Scientist: Which surface does this 64-residue minibinder cover on ribosomal RNA large subunit methyltransferase H from the Parcubacteria group?

Target: MRVKIITISKTKSEYSEAEAEFLKRLTKYALVEILNLKEELITKNRSIDEIMEKEGERILKNLDKDYYNIALHVMGKEITSVELSNLIKEIRDFKSGKICFIIGGPLGLSKEVLTIVDLALSMSKMTFTHQLIRLLLLEQIYRGFEIINNTGYHK

Starting binder: MDEAQAAFLARLARFAFEELGLTEDEVREELQVLAAKYGITDHVEELISAVLRYVREEREARAQ

Structure prediction before any mutation:
Amino acid sequence: MRVKIITISKTKSEYSEAEAEFLKRLTKYALVEILNLKEELITKNRSIDEIMEKEGERILKNLDKDYYNIALHVMGKEITSVELSNLIKEIRDFKSGKICFIIGGPLGLSKEVLTIVDLALSMSKMTFTHQLIRLLLLEQIYRGFEIINNTGYHK
Amino acid sequence: MDEAQAAFLARLARFAFEELGLTEDEVREELQVLAAKYGITDHVEELISAVLRYVREEREARAQ
Repeated sequence: MRVKIITISKTKSEYSEAEAEFLKRLTKYALVEILNLKEELITKNRSIDEIMEKEGERILKNLDKDYYNIALHVMGKEITSVELSNLIKEIRDFKSGKICFIIGGPLGLSKEVLTIVDLALSMSKMTFTHQLIRLLLLEQIYRGFEIINNTGYHK
Repeated sequence: MDEAQAAFLARLARFAFEELGLTEDEVREELQVLAAKYGITDHVEELISAVLRYVREEREARAQ
């Protein structure tokens, strides 16, 4: 199975050591790729919509329709860890075996990206930094595979 | 009021104030455009005003 994570980031994550641990654990389940795209330049003379659209264009150029594409967004659908595991299993077993998660920059994902993806998910009603969301996503993907394989990691 | 819509607009408002240095009137205009784009239409003016009040109070508390 292939798992891609597209992120918008200026710099390396402050959680890079924790992320590396989950990436290592994930190697037994999937080929995992992280694609870091450049944040849009913030200036006083630009609108929020313009900034979001430009970041969205970079994401759209890198989307692959062979992947099941999932956007992370606060207004997305909330699901449980078990529901995520079932989605991963369905894509692995009955679809392309290719899943892509998309994390926006500080402003979140553009409407254009949200319109194109197969699913929009919310990790929580709480607000988290996009770097922390990246770490949490890696943990939840790992948890999803551990549920599929009934390892006892998910209590 | 929809909590996810309020959270979304509040995040954008905070960014606009802190990173773009916009005035409250400028932020209101940005939120009106973005709310419409995302299909946030029911009671939108009440929602935007509540979001701006909440963010203003939050910023004032942090300054003191």

Colleague: A hydrophobic patch around target I48, V74, M75 and L107, bordered by charged residues. The binder's first two helices lie across it. Every structure and change in binding here is computed, not measured.

Scientist: Would the L12A/E30V mutant outcompete the starting binder?

Colleague: No, it is predicted to lose heavily. Binder L12 rests against target I48 and L107, while binder E30 hydrogen-bonds to the I48 backbone. No reliable pose remains, perhaps because alanine leaves a gap and valine cannot make that bond.

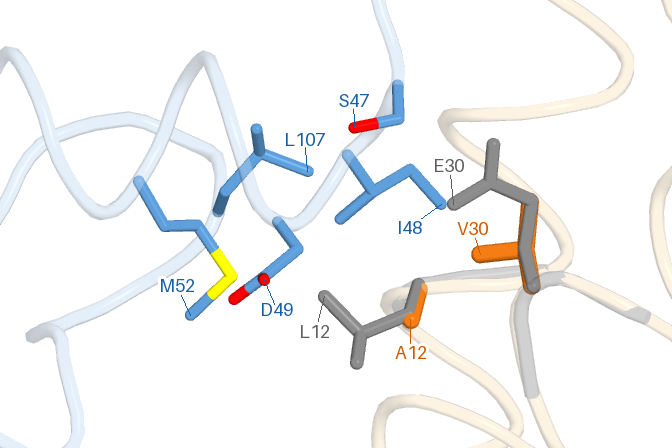
L12A/E30V overlaid on the earlier pose near target I48 and L107, with old side chains gray, new ones orange and target residues blue. In every panel, a dashed line is a polar contact in that particular model; the text counts only contacts that most of the models share.

Scientist: What does Q5M/R11Q do to affinity?

Colleague: It lowers predicted affinity. In helix 1, binder Q5 only grazes target M75, but binder R11 hydrogen-bonds to the target's P106 backbone. Glutamine may be too short to replace arginine, though the mutant's placement is uncertain.

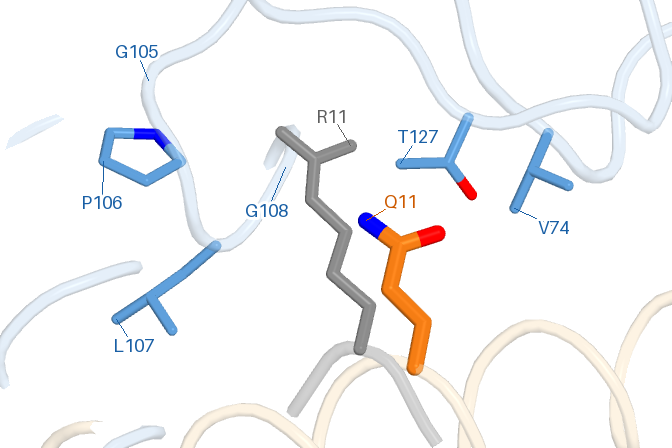
R11Q near target P106 and T127.

Scientist: Does F8Y/K37I improve recognition of the target?

Colleague: No, modelled recognition worsens, with no dependable pose. Binder F8 nestles against target H73, V74 and M75, where a hydroxyl may fit poorly. Isoleucine also cannot keep binder K37's salt bridges to target D49, E53 and E112.

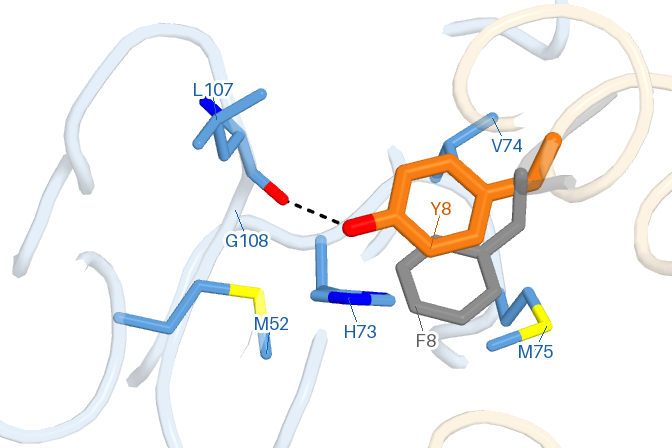
F8Y beside target H73, V74 and M75.

Scientist: Is F15Y/V33E/Y38M/Y54F likely to make the binder stickier?

Colleague: No, it is expected to be far less sticky. Binder F15 touches target I42, P106 and L107, and binder Y38 hydrogen-bonds to the target backbone at L109 and K111. The other two lack steady contacts. Losing Y38's bonds could explain the unsettled pose, but four mutations share the suspicion.

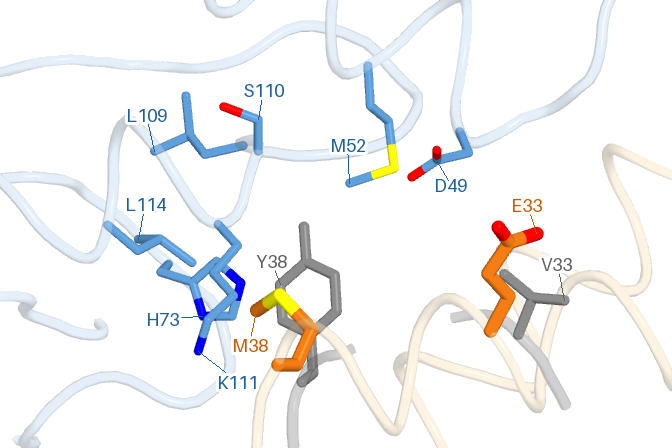
Y38M and V33E, with target D49, L109 and K111.

Scientist: Does E30L alone lose affinity?

Colleague: Yes, the predicted loss is large, and no convincing pose emerges. Leucine could offer packing against target S47 and I48, but its side chain cannot hydrogen-bond. That suggests the exposed I48 backbone needs a polar partner from helix 2.

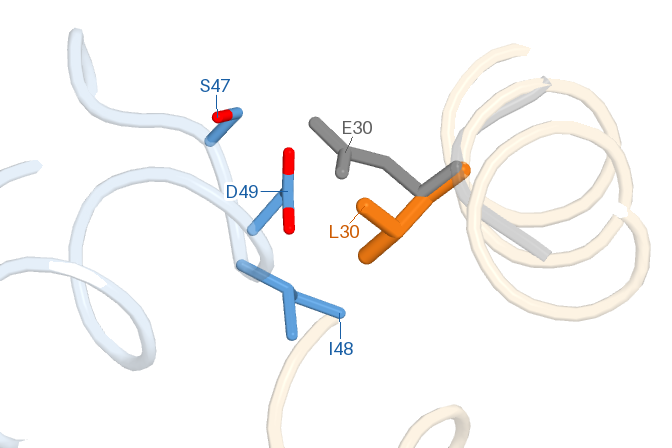
E30L overlaid on the earlier pose beside target S47 and I48.

Scientist: Does E30Q reduce affinity?

Colleague: No, computed affinity increases, and this becomes the parent sequence. Glutamine keeps both the packing on target S47 and I48 and the backbone bond. Shedding a negative charge near target D49 may be the advantage.

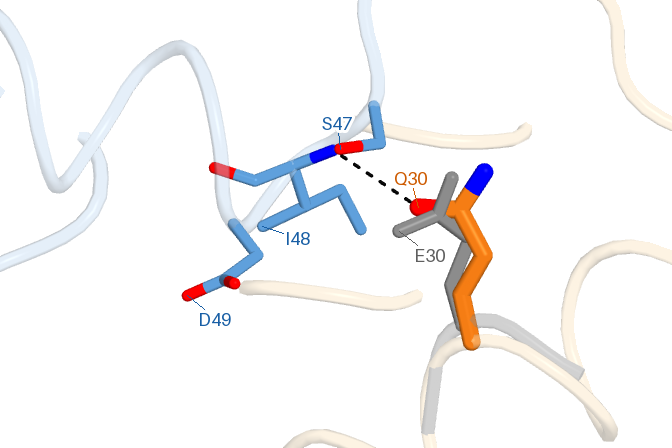
E30Q beside target S47, I48 and D49.

Scientist: Would D2S/F15Y outcompete that parent sequence?

Colleague: Yes, by a wide predicted margin, so both mutations carry forward. Binder position 2, in a loop, has no steady contact either way. The ring at 15 keeps target I42 and L107 and trades I51 for P106. Tyrosine may suit a partly exposed edge, but its contribution cannot be separated from serine's.

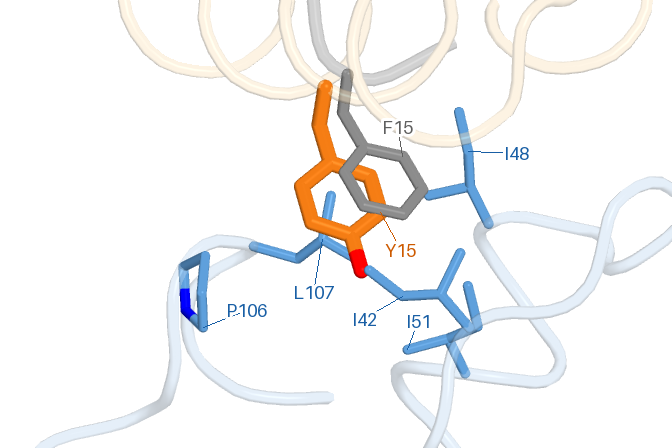
F15Y among target I42, I51, P106 and L107.

Scientist: What does F8Y/L12W/Y15P/Q30F do to affinity?

Colleague: It sharply lowers predicted affinity, leaving no trustworthy pose. All four positions touch the target in the parent sequence. Tryptophan may crowd target I48 and L107, proline may break helix 1, and phenylalanine cannot supply glutamine's hydrogen bond.

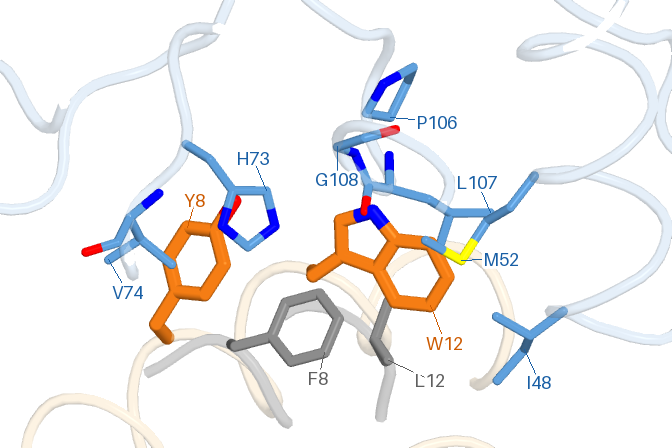
F8Y and L12W overlaid on the earlier pose near target I48, V74 and L107.

Scientist: Does Q32R improve recognition?

Colleague: No, modelled recognition is far worse. Neither side chain at this helix 2 position steadily touches the target, and binder L20 even gains contact with target I42. The contacts don't explain the loss.

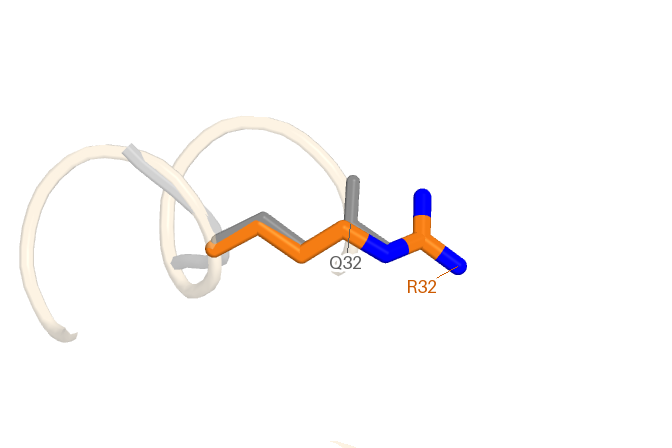
Q32R, with no target residue close enough to draw.

Scientist: Is R11Y/E19S/K37M/Y38E likely to be stickier?

Colleague: No, far less sticky by prediction, with no clear pose. It replaces the binder's partners for target P106, I42 and D49, and puts a carboxylate where binder Y38's ring meets target M75 and L114. Burying charge there is probably costly.

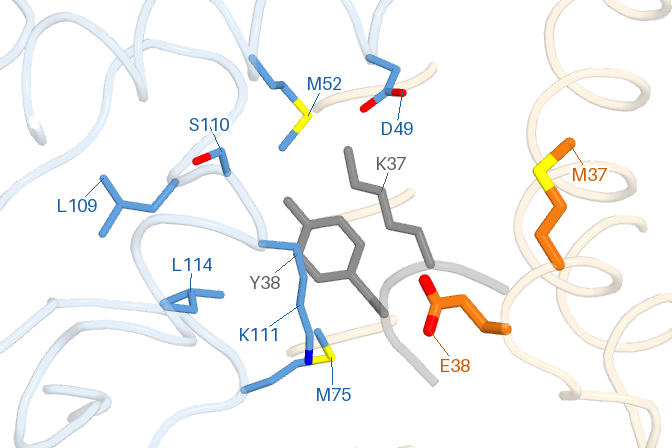
Y38E and K37M overlaid on the earlier pose near target D49, M75 and K111.

Scientist: Does the A10T/Q32R mutant lose affinity?

Colleague: Yes, computed affinity falls steeply. Neither position makes steady contact before or after, though binder L20 shifts from target I51 to I42. Q32R is the likelier cause, given its result alone, but the mechanism is unclear.

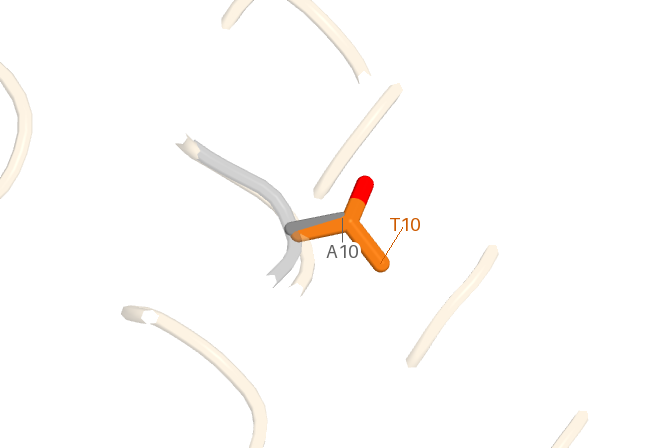
A10T, with no target residue in drawing range.

Scientist: Does R11Q/Y15F/Q30K/L34A reduce affinity?

Colleague: Yes, predicted affinity drops greatly, and the pose is unresolved. Lysine cannot accept a hydrogen bond from the target's I48 backbone as glutamine can, and alanine probably loses binder L34's packing on target I48 and D49. The two mutations beside target P106 may also contribute.

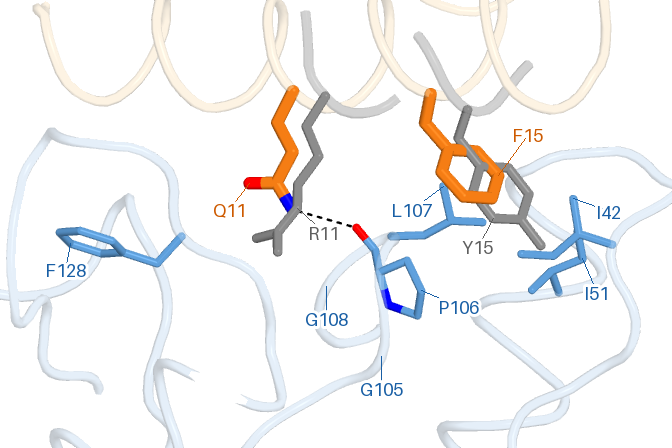
Y15F and R11Q near target I42, P106 and L107.

Scientist: Would A10T/L34M outcompete the parent sequence?

Colleague: No, it is expected to lose. Threonine makes no steady contact. Methionine keeps target I48 and D49 and adds M52, while binder Y15 gains target I51. However, binder F8 loses target M52 and binder Y38 loses target S110, so the longer side chain may disturb its neighbors.

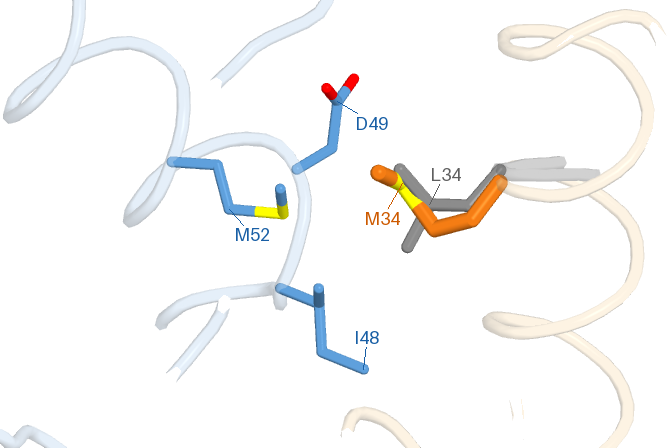
L34M beside target I48, D49 and M52.

Scientist: What does M1F do to affinity?

Colleague: Nothing meaningful; predicted affinity holds steady. Neither residue at the binder's tip steadily engages the target, and the parent sequence stays.

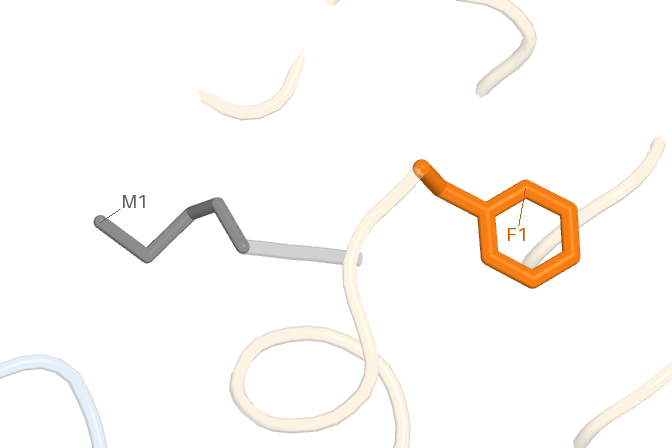
M1F, with the old binder overlaid on the new pose and no target residue nearby.

Scientist: Does M1F/A7L/A10T/A16G improve recognition?

Colleague: Yes, modelled recognition improves, and all four join the parent sequence. In helix 1, binder L7 packs against target V74, which alanine only brushes, while G16 nearly lets go of target I48. Positions 1 and 10 still lack steady contacts. Binder Q5 gains target M75, binder L12 loses target I48, and binder R11 swaps its hydrogen bond from target P106 to T127. Better hydrophobic cover of V74 could explain the gain, but no mutant isolates it.

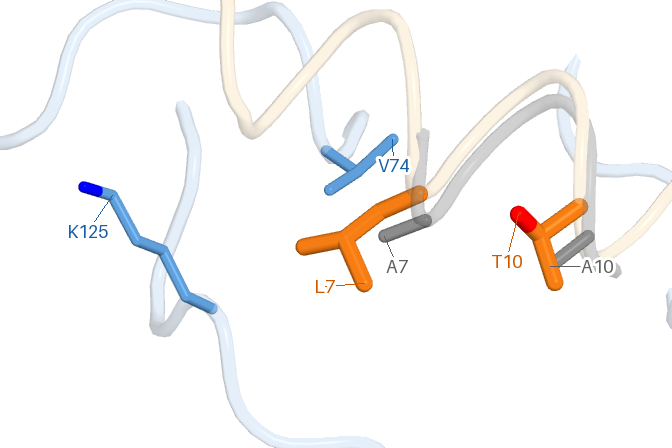
A7L and A10T, with target V74 and K125.

Scientist: Is Y38M alone likely to make it stickier?

Colleague: No, it is predicted to be far less sticky, with no reliable pose. Binder Y38 lies against target M52, M75, S110, K111 and L114 and bonds to the L109 and K111 backbone. Methionine has neither ring nor hydroxyl, so hydrophobicity alone seems insufficient.

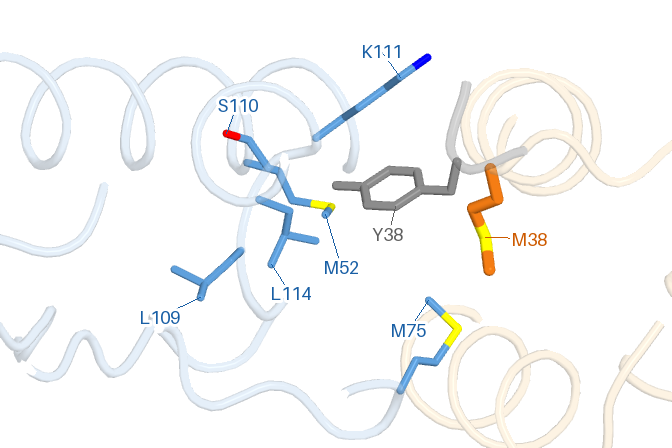
Y38M among target M75, L109, K111 and L114.

Scientist: Does R11Q/Y15F/Q30E/L34A lose affinity?

Colleague: Yes, the computed loss is large and the placement uncertain. It restores negative charge near target D49, shrinks the leucine against I48, and alters the binder's partners for target T127 and P106. Any of these could contribute.

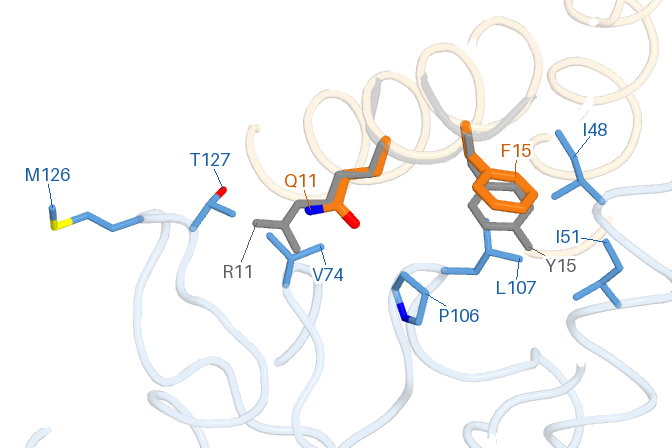
R11Q and Y15F overlaid on the earlier pose near target P106, L107 and T127.

Scientist: Which design comes out best?

Colleague: The one carrying M1F/D2S/A7L/A10T/F15Y/A16G/E30Q, predicted to bind far better than the start, with a confidently modelled interface: FSEAQALFLTRLARYGFEELGLTEDEVREQLQVLAAKYGITDHVEELISAVLRYVREEREARAQ

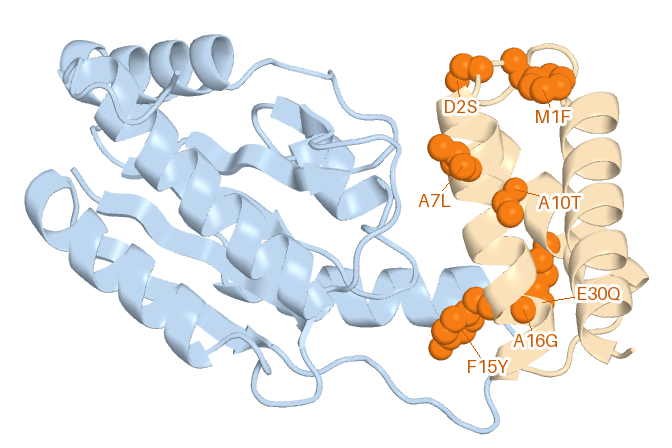
The final complex, target pale blue and binder pale orange, with side chains that differ from the start as orange spheres.

Scientist: So what does this target want from a binder?

Colleague: The predictions most clearly favor side chains that satisfy its exposed backbone: neutral glutamine at binder 30 for target R46 and I48, and tyrosine at binder 38 for target L109 and K111. They also favor hydrophobic cover, with binder L7, F8, L12, Y15 and L34 spanning target I48, M52, V74, M75, P106 and L107, though that evidence comes from combined mutations. At the rim, binder E3 pairs with target K125, binder E26 with target R46, and binder K37 with target D49, E53 and E112.

They disfavor a hydrophobic residue at binder 30, methionine at 38, and arginine at 32 despite its lack of steady contact. Less certainly, they argue against resizing the leucines at 12 and 34 or replacing binder F8, R11 or K37.